# Interface mutations in a minibinder against the carbon storage regulator

## Starting design and its placement

The starting design was a 93-residue minibinder that laid a strand and a helix against its target, the carbon storage regulator from the Stutzerimonas stutzeri group.

Target sequence: MGKLLINRNRGQRVRLGVAEGHDPAELIRQLMTEGIWIEGEWVEARGQFRLVIEAPDGVQVLREELLANVR

Starting binder: DDLADRALSPEARAALEGVSPEDRRELRAILRAQAERAERDPNIRRGPNVILEVPKAVFQSPELFRQFLRFLRRQLGNPRNPIGSLEIRVVDQ

In silico complex, binder last:
């Protein structure tokens, strides 16, 4: 189970992907056993979420804008 | 169901064609319930907006897909872990 801190402006999305090379059956087993835990806090100003995401090792947590064509 | 379709990418909707009618119906019910909760409850609506990438193989195995449904039902039904919006996408890997 890994922990990641990420900030998101209002409307921005978090991408929960599959870690490279990870077996799909193992991914589902990890999801069923560990779950995904998201804690969020508004930073007082402009609607920015400070998110703490705890997810299984088979889950890759990324900012949406880090897609291949928008890095 | 239009609300459930908004939570499914075109690729995910295509992948669902290979899933049993019962399991498709359950997924759509879960997604619809989530969207309705987010519409009615500001505490859910202000939760993070999430894209969940699911391996294509999960849609191709009834056992894996049913386990995925159990995960979603448990995850989305937890009020301590609200999600403002969800989009399911399919990945080849």
């Amino acid at each position: 189970m890994g922990k990641l801190l990420i900030n998101r402006n209002r409307g921005q999305r978090v991408r929960l992907g599959v870690a490279e090379g990870h077996d799909p059956a193992e991914l589902i087993r990890q999801l069923m056993t560990e779950g995904i835990w998201i804690e969020g806090e508004w930073v007082e100003a402009r609607g920015q979420f400070r998110l703490v995401i705890e997810a299984p090792d088979g889950v890759q947590v990324l900012r949406e804008e880090l897609l291949a064509n928008v890095r | 169901d239009d609300l459930a379709d908004r939570a499914l990418s075109p690729e995910a909707r295509a992948a669902l064609e290979g899933v049993s009618p019962e399991d498709r119906r359950e997924l759509r019910a879960i997604l619809r319930a989530q969207a309705e909760r987010a519409e009615r409850d500001p505490n859910i609506r202000r939760g993070p907006n999430v894209i969940l990438e699911v391996p294509k193989a999960v849609f191709q195995s009834p056992e894996l897909f049913r386990q995925f449904l159990r995960f979603l039902r448990r995850q989305l039904g937890n009020p301590r872990n609200p999600i403002g919006s969800l989009e399911i996408r399919v990945v080849d890997q």

All structures and outcomes described here were computed, and remain plausible predictions untested by measurement.

Binder Asn49, Ile51 and Glu53 paired through backbone hydrogen bonds with the target strand at Val14 and Leu16. The binder helix bearing Leu64, Phe68 and Phe71 covered a nonpolar surface around target Ile28, Leu31 and Met32. Each candidate was made from the running best, initially this design, and compared with it.

## Helical face and paired strand

L64I in the binder produced far looser predicted binding than the starting design. Leu64 had rested against target Ala25 and Ile28, whereas the isoleucine variant could not be placed reliably. The two side chains are equally large, so branching next to the backbone may have suited this helical site poorly.

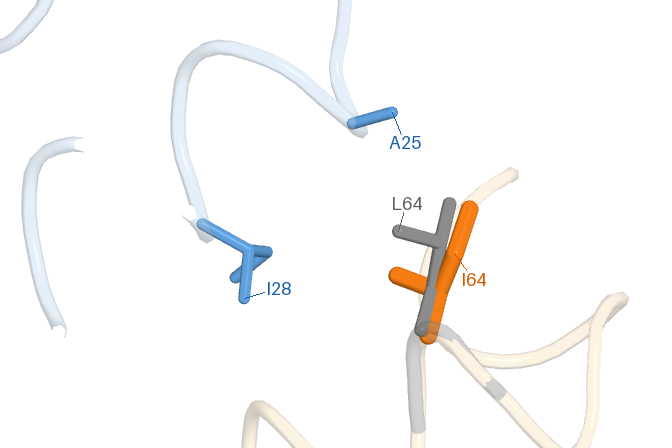
L64I beside target Ala25 and Ile28, with the old side chain gray, the new one orange and target residues blue. Dashes in these pictures mark polar contacts in a single prediction; some don't hold up in repeat predictions, and the text doesn't count them.

Our model estimated that I51Y greatly diminished binding. Binder Ile51 had contacted target Arg13, Arg15 and Glu64. Tyrosine preserved the strand pairing and hydrogen-bonded to Arg13, but lost Glu64, and contacts shifted elsewhere. The new bond apparently did not compensate for a poorer fit of the ring.

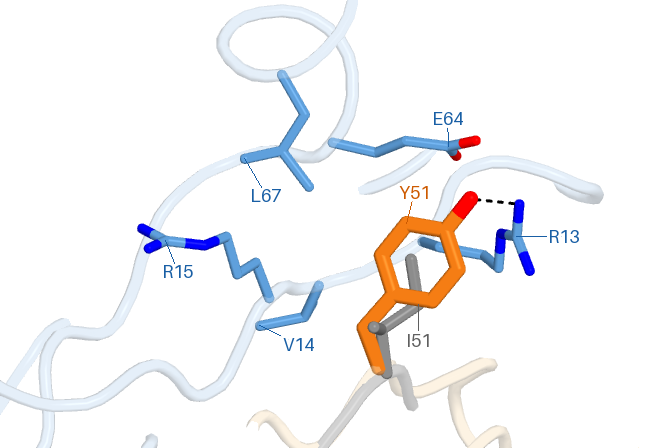
I51Y with target Arg13, Val14, Arg15 and Glu64.

For F68I, the predicted consequence was worse binding. Both side chains touched target Ile28, but nearby binder Phe71 lost contact with target Met32. The larger aromatic residue may have helped to position the helix.

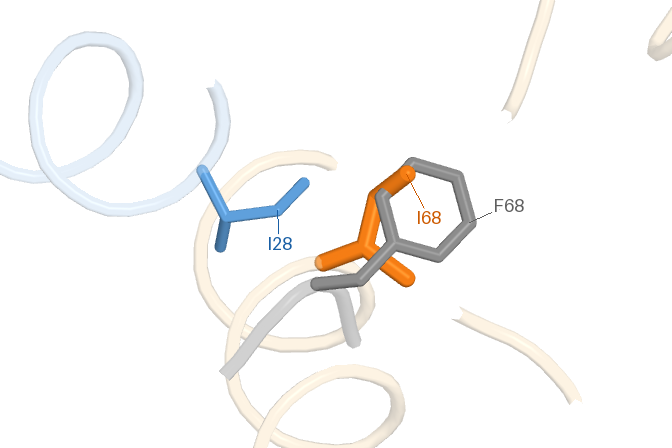
F68I beside target Ile28.

Q67L, compared with the running best, gave looser modelled binding. Leucine retained the glutamine's contact with target Ile28, while binder Leu64 lost its own. Added hydrophobicity thus seemed to come at a neighbour's expense.

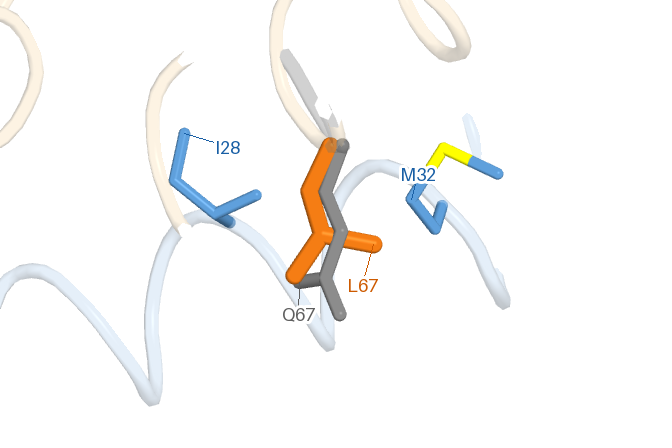
Q67L with target Ile28 and Met32.

The model estimated that L52D sharply weakened binding. Binder Leu52 had only grazed target Leu16, yet aspartate left no dependable bound arrangement. A charge is costly in nonpolar surroundings and aspartate forms strands poorly, either of which could have contributed.

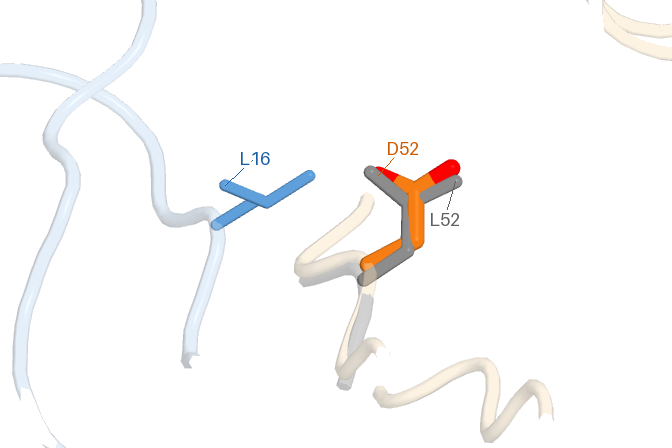
L52D, overlaid on the earlier design's pose, beside target Leu16.

## Interface margins and nonpolar contacts

With N81I, predicted binding improved, and the candidate became the running best. Asn81, in a binder loop, had touched target Trp37 and hydrogen-bonded to the backbone of Ile36 and Ile38. Isoleucine gave up those bonds and lay against Trp37 and Ile38. Nonpolar burial was probably worth more here than hydrogen bonds that water could also supply.

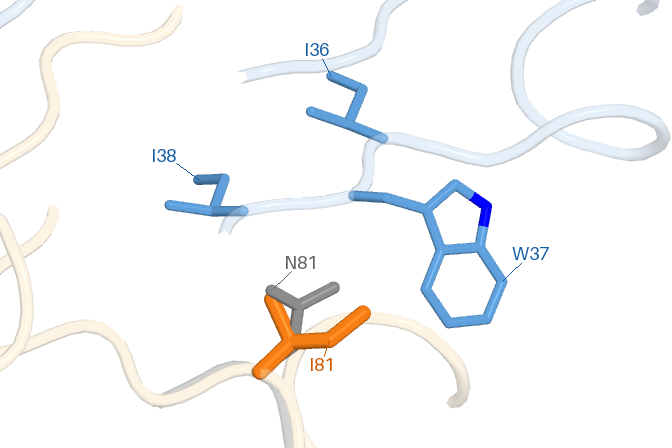
N81I with target Ile36, Trp37 and Ile38.

E87K produced much looser computed binding than the new running best. Glu87, on the binder's second strand, had formed a salt bridge with target Arg13, whereas lysine found no lasting partner. The reversal presumably replaced attraction with repulsion.

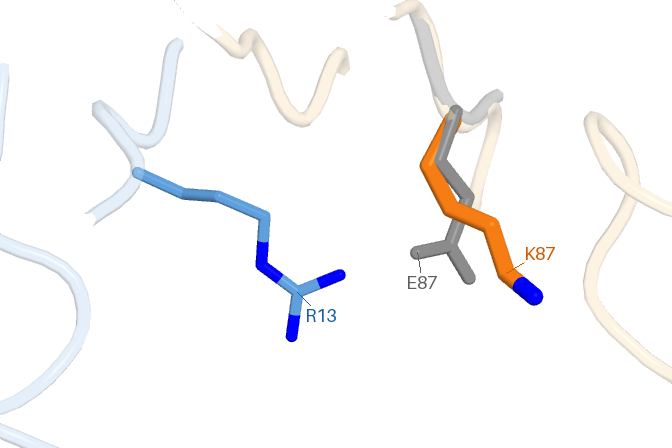
E87K beside target Arg13.

Our model indicated that P55A severely reduced binding. At the end of the binder's paired strand, Pro55 had nestled among target Val18, Pro24 and Leu27. With alanine, the binder's position became uncertain, perhaps because both the ring's surface and its backbone restraint were gone.

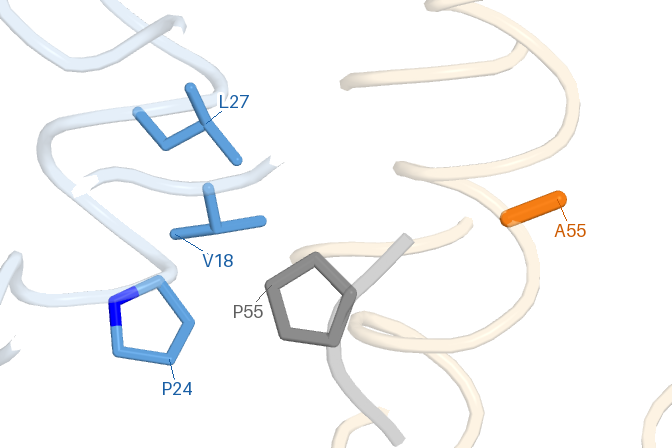
P55A, superimposed on the earlier design's pose, with target Val18, Pro24 and Leu27.

In the case of V91K, expected binding worsened greatly. Binder Val91 had scarcely reached target Val18. Lysine made fuller contact, but binder Glu53 separated from target Gly17, as did binder Phe71 from target Met32. Losing a strand-favoring valine may have unsettled the binder's sheet.

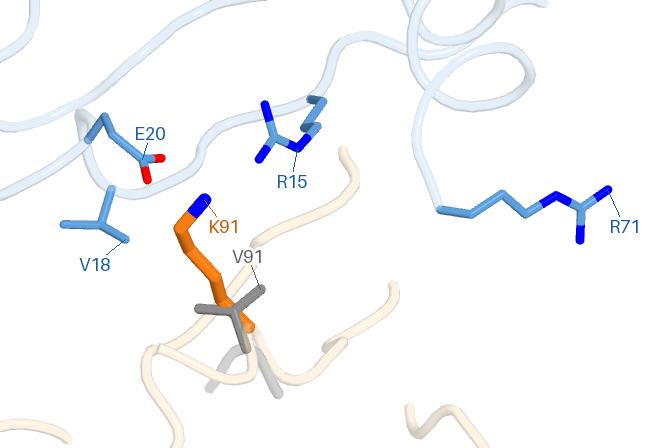
V91K with target Arg15, Val18, Glu20 and Arg71.

P55T gave far looser predicted binding than the running best. No reliable complex emerged to replace the proline's contacts with target Val18, Pro24 and Leu27. Since threonine, like alanine, was a poor substitute, the site seemed to depend on proline's particular shape or rigidity.

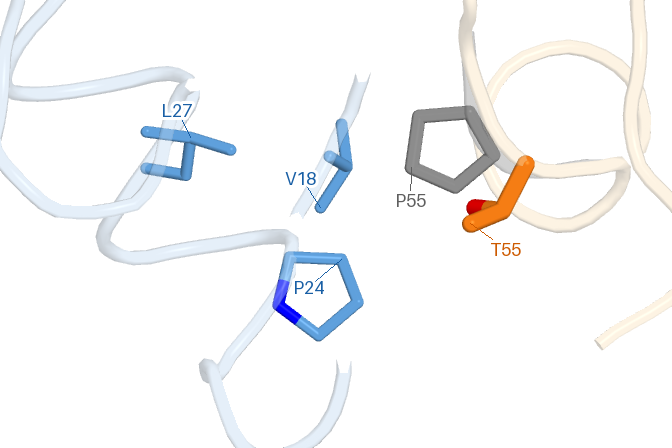
P55T with target Val18, Pro24 and Leu27.

The model estimated that F71Y left binding essentially unchanged, and phenylalanine was retained. Binder Phe71 had contacted target Leu31, Met32 and Ile36. Tyrosine lost Ile36 but kept the others, suggesting that the shared ring supplied most of what mattered.

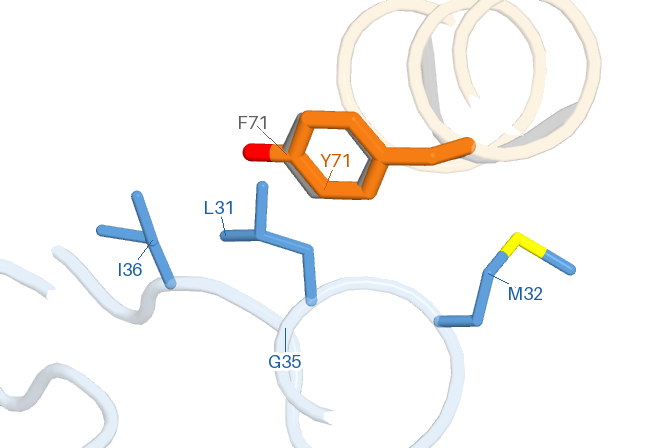
F71Y with target Leu31, Met32, Gly35 and Ile36.

For F71L, the computed consequence was much worse binding. The ring that had spanned target Leu31, Met32 and Ile36 was removed, and the binder had no well-defined placement. Together with the tyrosine result, this implied a need for aromatic breadth beyond simple hydrophobicity.

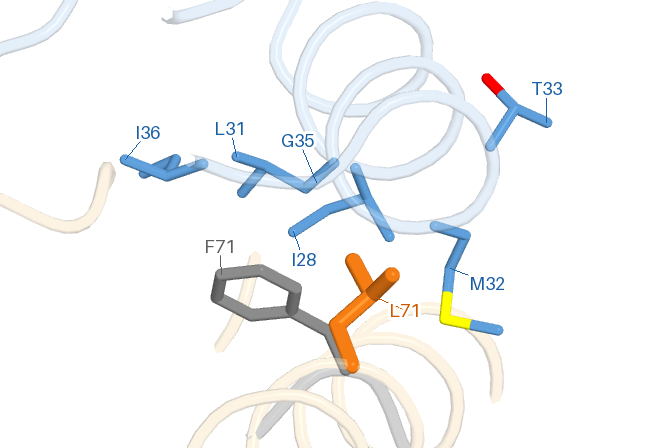
F71L, overlaid on the earlier design's pose, near target Ile28, Leu31, Met32 and Ile36.

## Paired strand, flanking loops and adjoining helix

N49R produced tighter predicted binding and was carried forward with N81I. Like binder Asn49, arginine touched target Arg13 and paired with the backbone of Val14, but it also hydrogen-bonded to the backbone of target Gly11. Its longer reach may have outweighed both the nearby positive charge of Arg13 and the loss of some binder contacts with target Met32, Trp37 and Ile38.

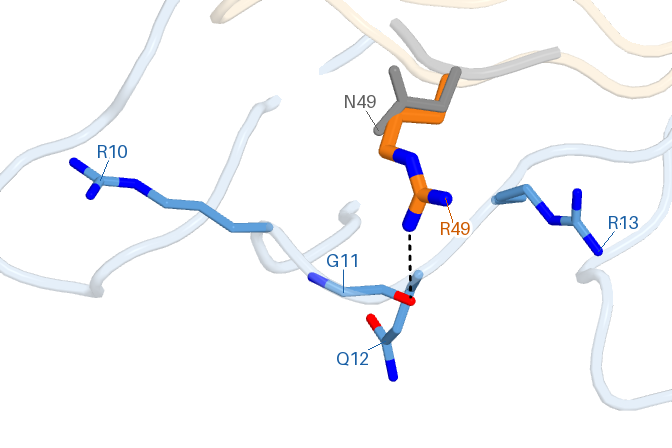
N49R with target Arg10, Gly11, Gln12 and Arg13.

Our model estimated that P48S greatly diminished binding. In the running best, binder Pro48 sat against target Phe49 and Leu51, but the serine variant could not be positioned with confidence. A small polar residue probably covered this patch poorly and loosened the loop leading into the strand.

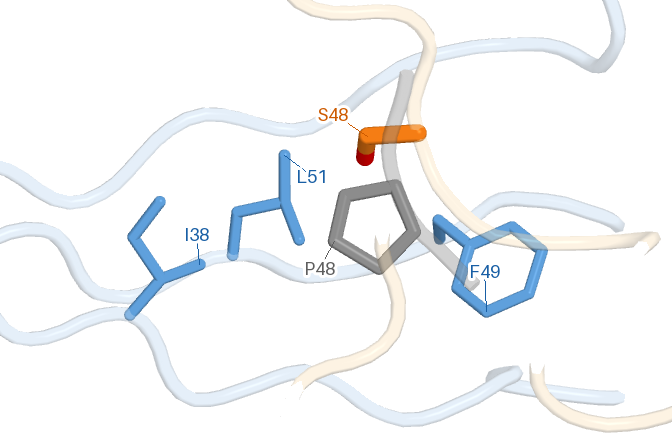
P48S with target Ile38, Phe49 and Leu51.

With R80G, modelled binding held about level, and the mutation was not adopted. Binder Arg80 had leaned on target Trp37 and formed a salt bridge with Glu39. Glycine maintained neither, and the bond from binder Arg49 to target Gly11 also disappeared. The contacts did not explain this tolerance, which cautioned against crediting the Gly11 bond alone for the effect of N49R.

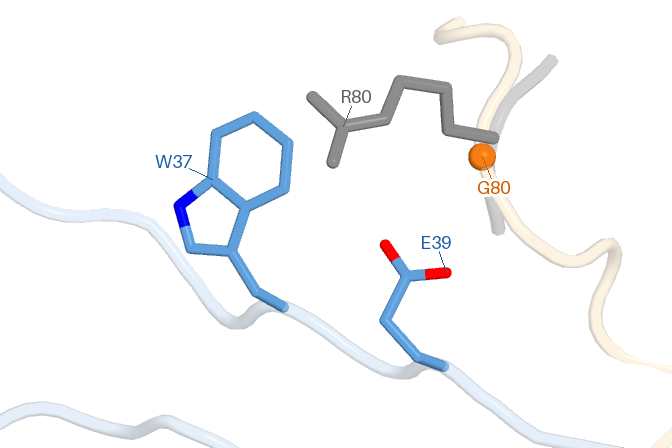
R80G with target Trp37 and Glu39.

E53Y, relative to the running best, gave far looser expected binding. Binder Glu53 had combined a salt bridge to target Arg15 with backbone pairing to Leu16 and contact with Gly17. Tyrosine yielded no trustworthy bound structure, plausibly because it removed the complementary charge and crowded the paired strands.

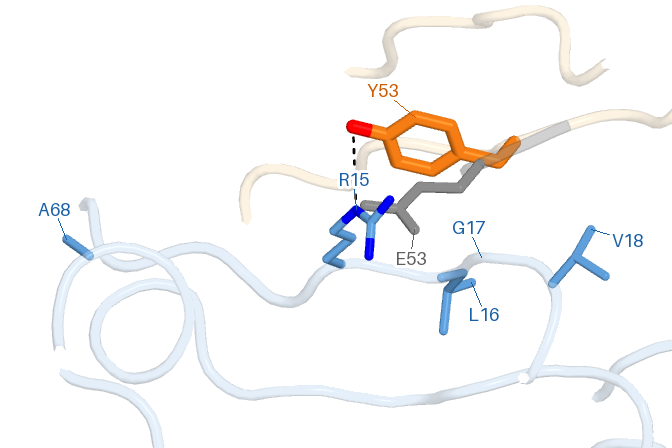
E53Y with target Arg15, Leu16, Gly17 and Val18.

The model indicated that V50L boosted binding, and the mutation joined the running best. Binder Val50 had contacted target Leu16, whereas leucine met target Ile38. The longer side chain may have better filled the nonpolar space between these residues.

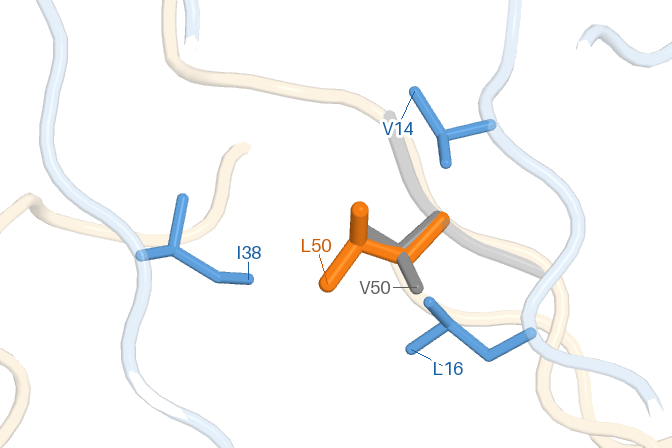
V50L with target Val14, Leu16 and Ile38.

For L64P, predicted binding worsened severely. Binder Leu64 had still contacted target Ala25 and Ile28, and the proline variant had no assured position on the target. Proline lacks the backbone amide hydrogen used in helical bonding and may have distorted the helix, consistent with the site's earlier sensitivity to isoleucine.

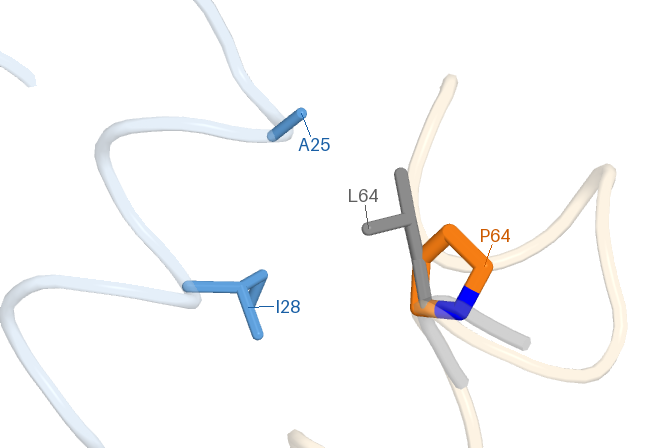
L64P, superimposed on the earlier design's pose, with target Ala25 and Ile28.

## The complete interface

The best design overall carried N49R+V50L+N81I. Its predicted binding was far better than that of the starting design, and its interface was modelled with confidence.

Final binder: DDLADRALSPEARAALEGVSPEDRRELRAILRAQAERAERDPNIRRGPRLILEVPKAVFQSPELFRQFLRFLRRQLGNPRIPIGSLEIRVVDQ

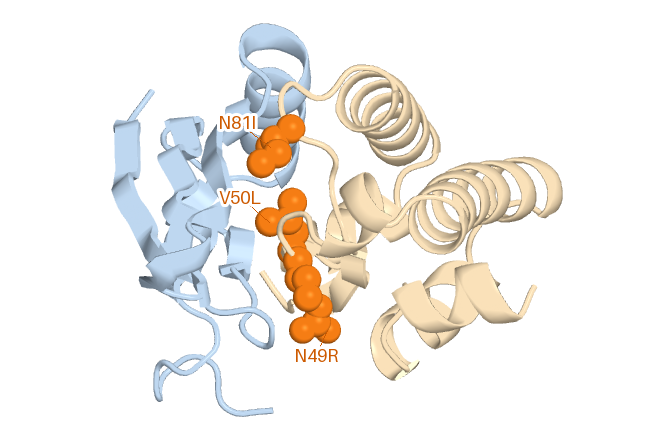
The final complex, with the target pale blue, the binder pale orange and the side chains of N49R+V50L+N81I as orange spheres.

The predictions favored a binder strand paired with target Val14 and Leu16, with isoleucine at binder position 51 and prolines at 48 and 55 against nonpolar patches at either end. Glutamates at binder positions 53 and 87 complemented target Arg15 and Arg13, respectively, although arginine was preferred to asparagine at binder position 49. Around target Ile38, the model favored aliphatic side chains, namely binder Leu50 and Ile81. The target surface from Ala25 to Met32 was best served by a binder helix with leucine at 64, glutamine at 67, phenylalanine at 68 and an aromatic ring at 71. The salt bridge from binder Arg80 appeared dispensable.

The predictions argued against replacing either proline or either bridging glutamate, introducing charge at binder Leu52 or Val91, placing tyrosine at strand positions 51 or 53, and treating hydrophobic residues on the helix as interchangeable.